# Shaping a minibinder for an adenosyltransferase domain protein

The target is an S-adenosyl-L-methionine hydroxide adenosyltransferase C-terminal domain-containing protein from an Elusimicrobiota bacterium, and the sequence used may be only one domain of it. The binding site spans several strands, their neighboring loops and the target's N-terminal segment.

Target sequence: MTLQNFSYEIKKLGNKKIVVGKYLFSDSFGNIITSLPEEVLNKNKIERYYLTICYKNKPMFKAKIKKCYADVKEKEFLAYVNSIGYIEVAINKANAYEFLKNKIDLTSSEFWLVYE

Starting binder, 91 residues: SNPPDGNITLDEEDEQLFIDYLNMKKKIIYGFFGLPPPPGAEEPPPPPTIEEAKEVRDKIEKRAKKSPPDLARLLNKMVDELDELIEEMEQ

The two are predicted to dock like this:
């Protein structure tokens, strides 16, 4: 029996606060659903955020938070609020889960939401 | 300190329903209604039938009735969104 917890924590990074979420699951497109709810975003300043995928305390990959994926180059990471109100990570025109599973352990990775 | 918001625990059945919901919404929006493919897709998914969408919607509703309040609220929100999409599919 597998249990998942929709939880996040707030950490301090220098003078900034970051919100740290976890991997929950992926969908059939390989998009990564994180535990970061939309409530942690200032919706008027979405472009001021980015998401860092961290493994063993190392920043591995970076995704900008987008309202629309049309502005993202093919094969670039992006993140956005999905239809259940959580931040979802994808790679434009590629399978993010398949890309990531061979490079990091998603279940022990963190997703750092950073406001610039 | 971290607010205790979203402290929802999912078993394997709940997780699969979330996956089924996300997949079905993408099939409806990008397959049935024909919008450009979502992130993570190279081509549009095959369109679902209305019956397939209702089956997913009904499974989620049934689970919500047996779920703790915080999870039930999230599952019922998913049902509401599917009902809106299904209504549009039927027009």
């Amino acid at each position: 029996m597998t249990l998942q917890n929709f939880s996040y924590e707030i950490k301090k990074l220098g003078n900034k606060k970051i919100v740290v979420g976890k991997y929950l699951f992926s969908d059939s497109f390989g998009n990564i659903i994180t535990s970061l709810p939309e409530e942690v975003l200032n919706k008027n300043k979405i472009e001021r955020y980015y998401l860092t995928i961290c493994y063993k305390n190392k920043p591995m990959f970076k995704a900008k938070i987008k309202k629309c994926y049309a502005d993202v180059k093919e094969k670039e990471f992006l993140a956005y609020v999905n239809s259940i109100g959580y931040i979802e990570v994808a790679i434009n025109k590629a399978n993010a889960y398949e890309f990531l599973k061979n490079k990091i352990d998603l279940t022990s990775s963190e997703f750092w939401l950073v406001y610039e | 300190s971290n607010p205790p918001d979203g402290n929802i625990t999912l078993d394997e059945e709940d997780e699969q329903l979330f996956i089924d919901y996300l997949n079905m919404k993408k099939k409806i929006i990008y397959g049935f209604f024909g919008l450009p493919p979502p992130p993570g897709a190279e081509e549009p998914p095959p369109p679902p039938t209305i019956e397939e969408a209702k089956e997913v919607r009904d499974k989620i509703e049934k689970r919500a009735k047996k779920s703790p309040p915080d999870l039930a609220r999230l599952l019922n929100k998913m049902v509401d969104e599917l009902d809106e999409l299904i209504e549009e599919m039927e027009q």

All structures and binding outcomes here come from computation, not from measurement. Each design mutates the template, the best binder so far, and is compared with it. The first template is the starting binder, which the model cannot place on the target with confidence.

## The binder's helices and flanking loops

The first design changes glutamate 12 to leucine in helix 1. With the template's placement uncertain, Glu12 has no known partner. Computed binding stays about level, and the mutation is dropped. Leu12 rests against the target's Met1, but a nonpolar contact with a chain end, often a mobile spot, may be worth little.

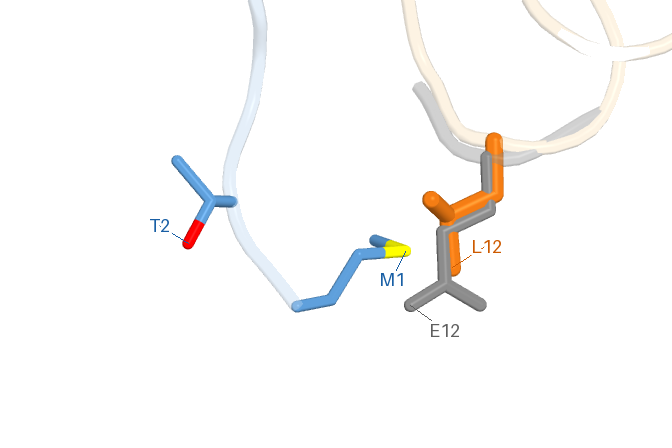
Glutamate 12 to leucine near target Met1 and Thr2, with the old side chain gray, the new one orange and target residues blue, as in all close-ups. The close-ups each come from a single predicted structure, whose polar contacts are dashed; only those that persist from model to model count as bonds in the text.

In helix 3, the next design takes glutamate 81 to asparagine, again with no reliable contacts to start from. By the model, it is about as likely to bind as the template, which stays. The shorter, neutral Asn81 only grazes the target's Ser83.

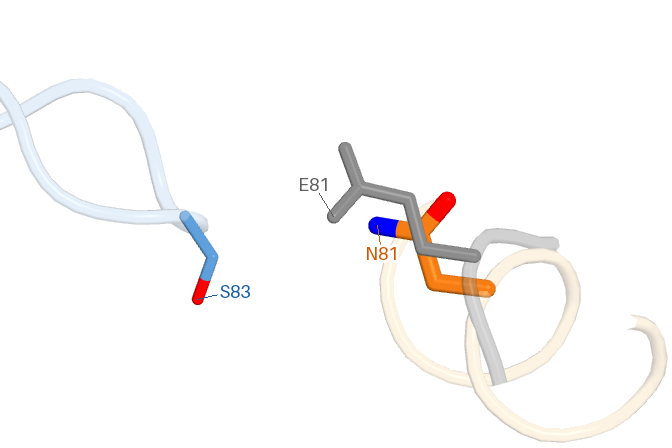
Glutamate 81 to asparagine, beside target Ser83.

Aspartate 11 to threonine alters the loop just before helix 1, where the old residue's contacts are likewise unknown. The mutation is expected neither to help nor to hurt, and is left behind. The binder still lacks a settled position, so there is no interface to interpret.

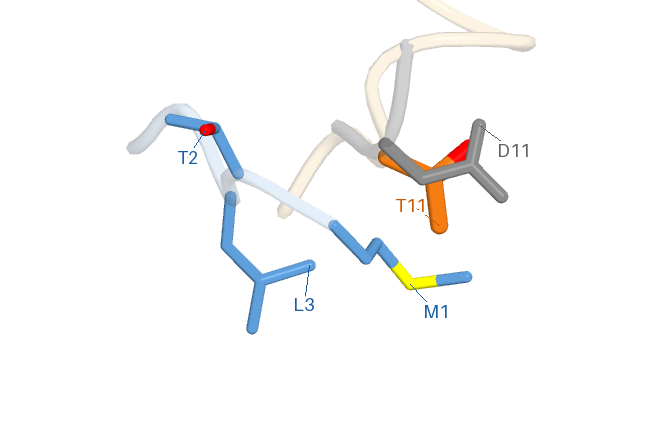
Aspartate 11 to threonine, with target Met1, Thr2 and Leu3.

Further along helix 1 comes leucine 22 to valine, at another residue with no established partners. Computed binding goes down, and the template keeps leucine. The placement remains uncertain, so contacts offer no explanation, though valine is shorter and generally less comfortable in a helix.

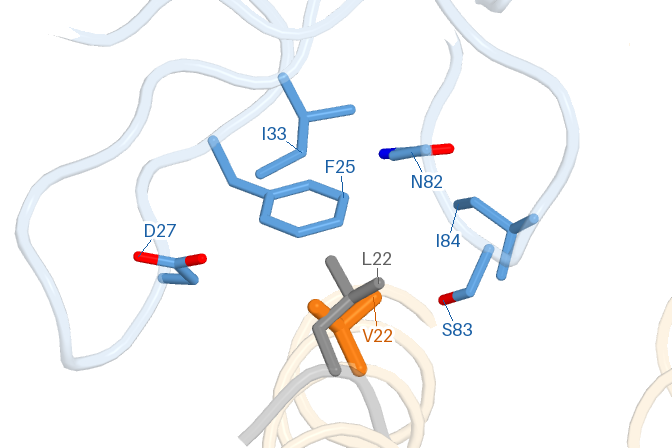
Leucine 22 to valine, with target Phe25, Ile33 and Ile84.

Proline 37 to glycine falls in the proline-rich loop after helix 1. The binder's Pro37 has no dependable contacts. This design is more likely to bind, by the model, and becomes the template. The binder now has a defined position, with the Gly37 backbone hydrogen-bonded to the target's Tyr69. Glycine allows backbone angles that proline forbids, which may let the loop settle against the target.

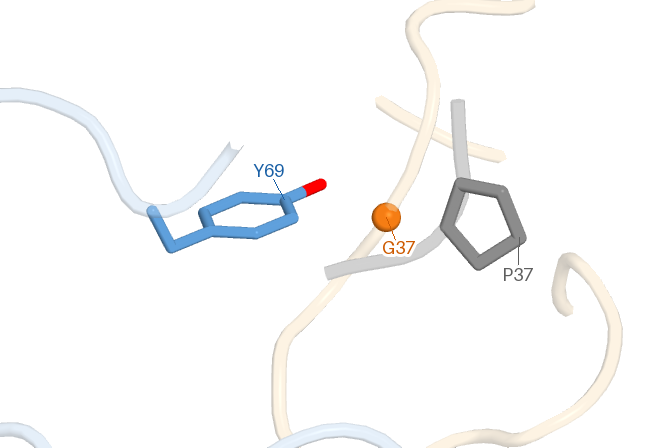
Proline 37 to glycine, beside target Tyr69.

## Helix 1 and the N-terminal loop

In the new template, the binder's Leu22 lies against a hydrophobic patch formed by the target's Phe25, Ile33 and Ile84. Changing leucine 22 to arginine is expected to hurt, and the mutation is discarded. The model can no longer place the binder reliably, plausibly because burying a charge among nonpolar side chains is costly.

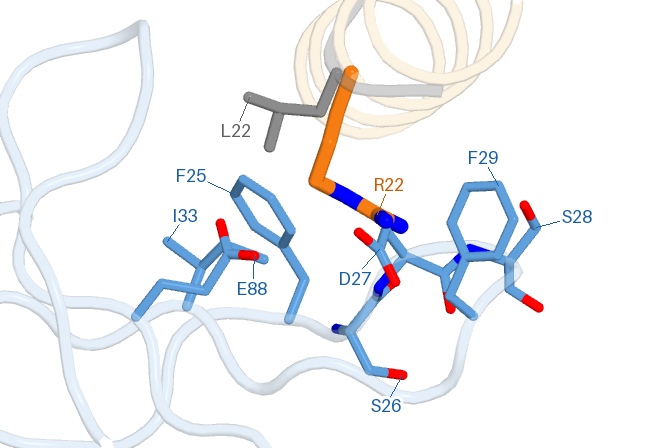
Leucine 22 to arginine, overlaid on the template's pose, with target Phe25, Asp27 and Ile33.

One design combines proline 4 to alanine, in the N-terminal loop, with glutamate 81 to arginine. The binder's Pro4 has no lasting contact, and its Glu81 just brushes the target's Ser83. Computed binding hardly moves, so the template stands. Neither new residue holds on to the target, and their separate effects cannot be read from the pair.

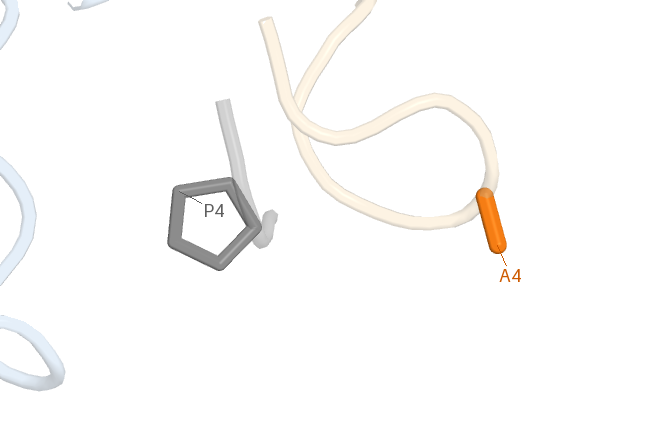
Proline 4 to alanine, with the old binder overlaid on the new pose and no target residue near enough to draw.

Leucine 22 to asparagine puts a neutral amide in place of the side chain touching the target's Phe25, Ile33 and Ile84. The model finds this design less likely to bind, and it is set aside. Its placement becomes uncertain. Asparagine is close to leucine in size, so polarity is a likely problem even without a charge.

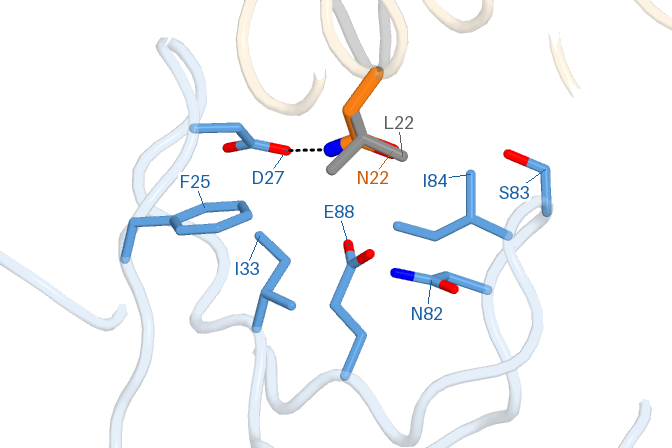
Leucine 22 to asparagine, with target Phe25, Ile33, Asn82 and Ile84.

Leucine 22 to threonine offers the same hydrophobic patch a small, branched side chain with a hydroxyl. Computed binding falls steeply, and leucine stays. No reliable pose remains. Threonine probably combines several drawbacks: short reach, polarity and a poor fit to helical geometry.

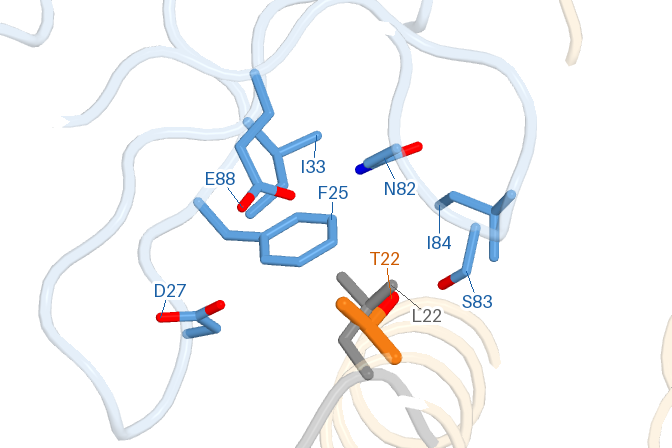
Threonine in place of leucine 22, with target Phe25, Ile33 and Ile84.

With leucine 22 to tyrosine, an aromatic ring replaces the leucine facing the target's Phe25, Ile33 and Ile84. The mutation is expected to hurt and is not kept. Once more the binder has no dependable position, so it is unclear whether the ring's bulk or its hydroxyl is responsible.

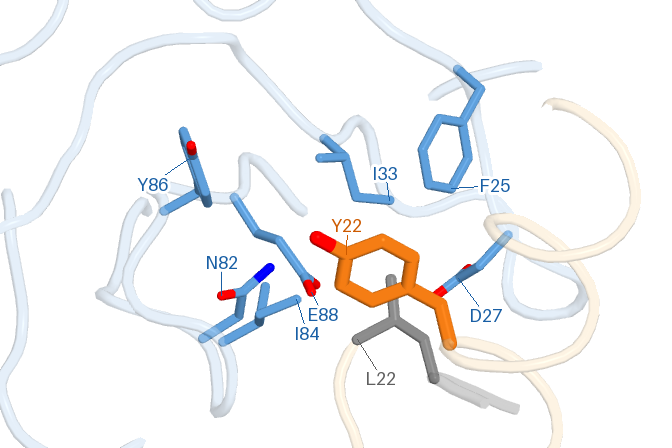
Leucine 22 to tyrosine, with target Phe25, Ile33, Tyr86 and Glu88.

Near the binder's N-terminus, proline 3 to lysine replaces a residue that leans on the target's Ser7. The likelihood of binding is much the same, by the model, and the template is unchanged. Lys3 finds no lasting partner, which suggests that the proline's contact contributes little.

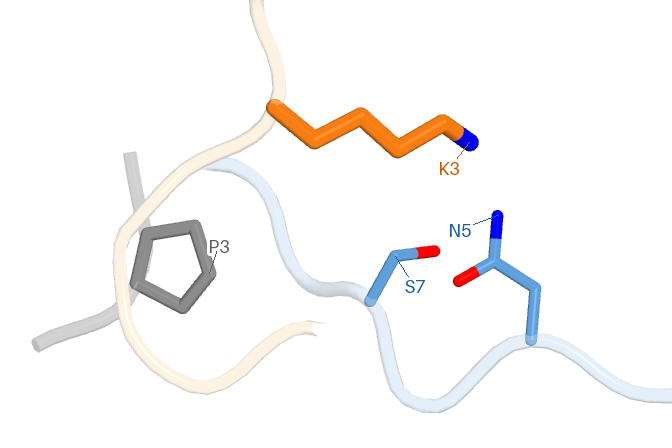
Proline 3 to lysine, with the old binder overlaid on the new pose, near target Asn5 and Ser7.

Leucine 22 to phenylalanine presents an unsubstituted ring to the target's Phe25, Ile33 and Ile84. Computed binding goes up, and this design becomes the template. Phe22 keeps those partners and also reaches the target's Asn82. The binder's Tyr21 leaves the target's Ile84, and both it and Glu81 gain hydrogen bonds to the target's Ser83.

Taken together, the variants suggest that position 22 needs a large, wholly nonpolar side chain. Phenylalanine differs from tyrosine only by the hydroxyl, which points to that group as tyrosine's difficulty.

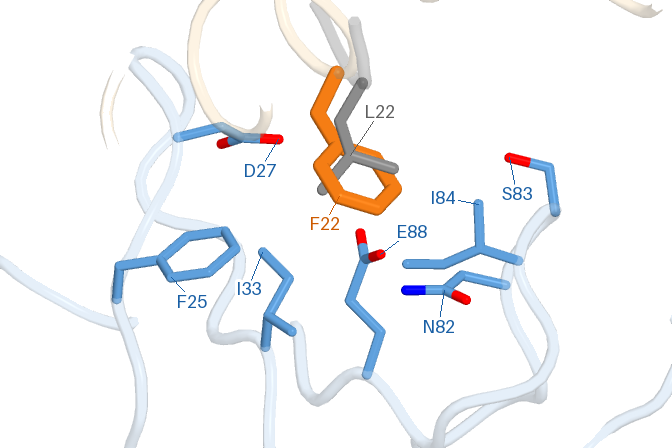
Leucine 22 to phenylalanine, with target Phe25, Ile33, Asn82 and Ile84.

## The target's N-terminal segment, Ser83 and Phe25

Isoleucine 8 to arginine and threonine 9 to lysine arrive together in the N-terminal loop. The binder's Ile8 lies against the target's Phe6 and shares a backbone hydrogen bond with it, while Thr9 contacts the target's Leu3. By the model, the design is less likely to bind, and both mutations are dropped.

Arg8 now meets the target's Met1 and pairs its backbone with Gln4, while Lys9 only skims Gln4 and Asn5. The binder's Leu10 trades its backbone bond to the target's Gln4 for one to Asn5 and a contact with Leu3. Farther off, the binder's Glu81 loses its bond to Ser83, and Gly37 regains one to Tyr69. The loop seems to have slipped out of register, though neither mutation can be blamed individually.

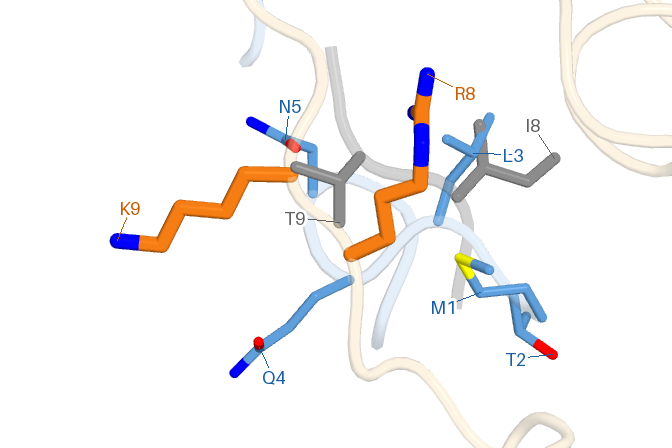
Isoleucine 8 to arginine and threonine 9 to lysine, with the old binder overlaid on the new pose, along target Met1 to Asn5.

Glutamate 81 to arginine now appears alone, in a template where Glu81 touches and hydrogen-bonds to the target's Ser83. The mutation is expected to help and is carried forward. Arg81 itself has no persistent target contact, although the binder's Asp5 newly touches the target's Tyr86, and its Glu12 meets Met1. The contacts do not clearly explain the gain. Its earlier, neutral showing involved another template and a second mutation, so context may matter.

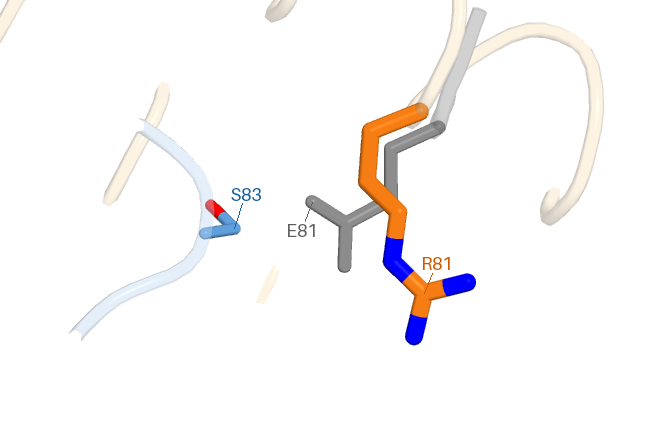
Glutamate 81 to arginine, beside target Ser83.

Isoleucine 19 to alanine trims a helix 1 side chain that sits against the target's Phe25. The design is far less likely to bind, by the model, so isoleucine stays. Ala19 makes only glancing contact with the target's Phe25, Ser26 and Asp27. The binder's Pro38 also loses the target's Phe29, and Pro39 its backbone bond to Lys93. One helical turn from Phe22, Ile19 probably helps anchor the whole binder.

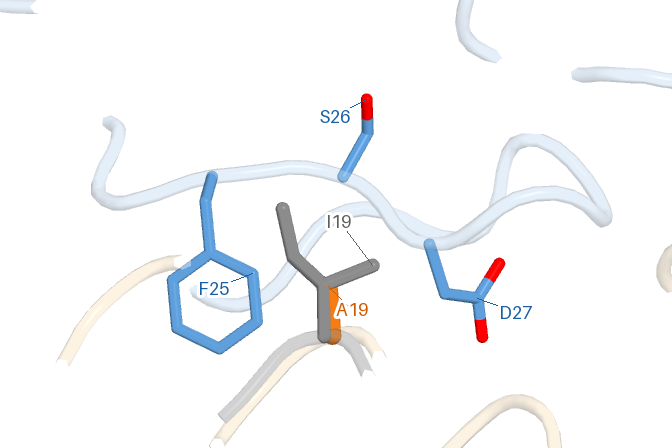
Isoleucine 19 to alanine, with target Phe25, Ser26 and Asp27.

Aspartate 11 to proline changes a loop residue that only lightly touches the target's Leu3. Computed binding drops sharply, and the mutation is discarded. Pro11 keeps that faint contact, but the binder's Asp5 loses its hydrogen bond and packing with the target's Tyr86, and Glu12 loses Met1. Since threonine made little difference in the starting binder, the likely cause is proline's rigid backbone redirecting the loop.

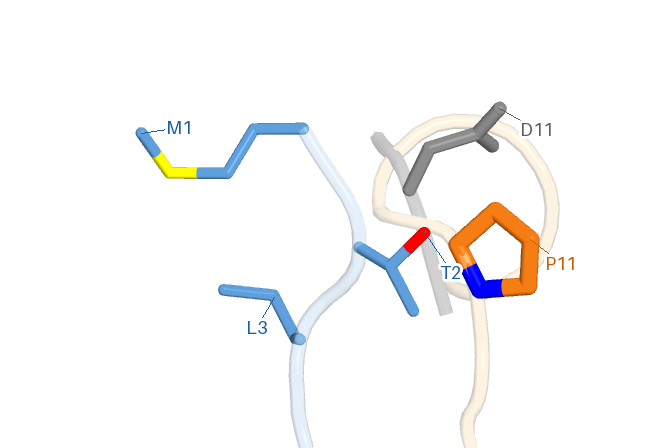
Aspartate 11 to proline, with target Met1, Thr2 and Leu3.

Another design pairs proline 3 to leucine with lysine 25 to glutamate in helix 1. In this template the binder's Pro3 rests on the target's Tyr8, and its Lys25 on Ser83. Computed binding rises, and both mutations enter the template.

Leu3 scarcely reaches the target's Tyr8, while Glu25 hydrogen-bonds to Ser83. The binder's Lys26 gains contact with the target's Asp27, and its Thr9 moves from the target's Leu3 to Asn5. A carboxylate suits a serine hydroxyl, but the benefit belongs to the pair, as neither mutation is tested alone.

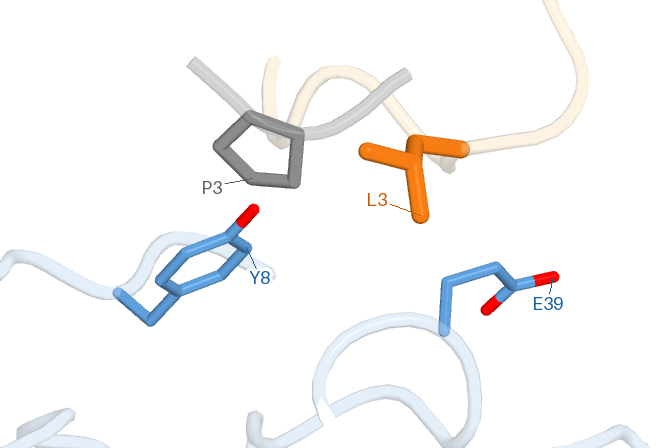
Proline 3 to leucine, with the old binder overlaid on the new pose, near target Tyr8 and Glu39.

## Helix 3 against Phe6 and Tyr86

Leucine 74 to valine shortens a helix 3 side chain that contacts the target's Phe6 and Tyr86. This is expected to hurt, and leucine is retained. Val74 loses both rings and only grazes the target's Ile84. Elsewhere, the binder's Pro4 leaves the target's Pro37 and Thr9 shifts back from Asn5 to Leu3, while the binder's Tyr21 and Pro39 pick up the target's Ile84 and Ala90, respectively. Valine probably lacks the reach to bridge the aromatic rings.

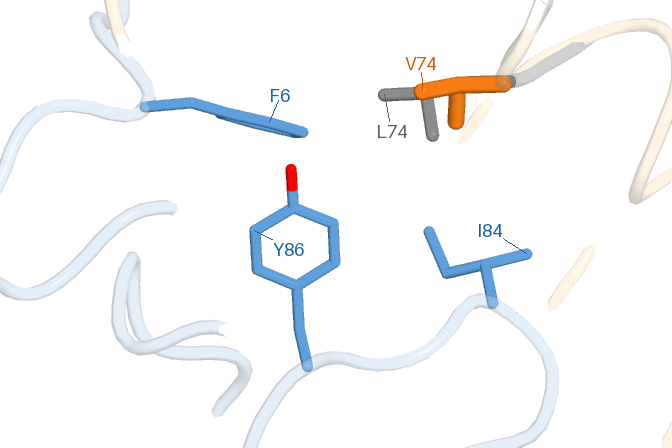
Leucine 74 to valine, with target Phe6, Ile84 and Tyr86.

## The whole interface

The best design carries proline 3 to leucine, leucine 22 to phenylalanine, lysine 25 to glutamate, proline 37 to glycine and glutamate 81 to arginine. By the model, it is far more likely to bind than the starting binder, and its interface is predicted with confidence.

Final binder: SNLPDGNITLDEEDEQLFIDYFNMEKKIIYGFFGLPGPPGAEEPPPPPTIEEAKEVRDKIEKRAKKSPPDLARLLNKMVDRLDELIEEMEQ

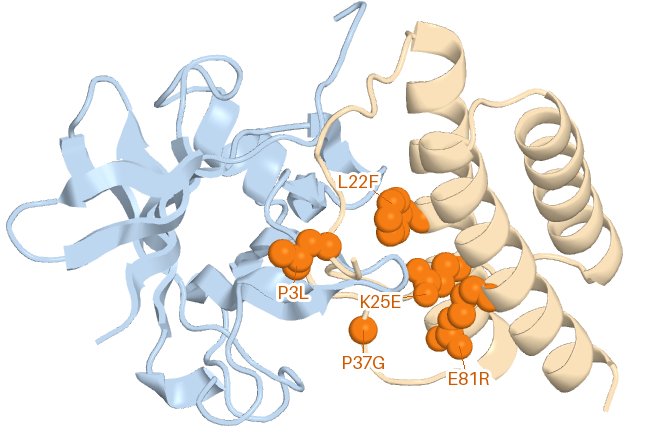
The final complex, with the target pale blue, the binder pale orange and side chains that differ from the start as orange spheres.

The predictions favor a hydrophobic center covering the target's Phe25, Ile33 and Ile84. On the binder, that means phenylalanine at 22, a substantial nonpolar side chain such as isoleucine at 19, and leucine's reach at 74 toward the target's Phe6 and Tyr86. The binder's Phe18 and Met78 add packing in the model, though they are untested.

Polar contacts line the rim. The binder's Tyr21 and Glu25 hydrogen-bond to the target's Ser83, its Asn23 bonds to Ser28, and its Lys26 forms salt bridges with Asp27 and Glu88, although none of these is tested alone. Arginine is favored at binder position 81 despite making no steady contact.

In the loops, the predictions favor keeping the binder's Ile8 and Leu10 paired by their backbones with the target's Phe6 and Gln4. They also favor glycine at binder position 37, among prolines that meet the target's Phe29, Tyr69 and Tyr80. They argue against small, polar or charged side chains at binder position 22, tyrosine included, and against shortening 19 or 74, placing proline at 11, or making 8 and 9 positively charged together.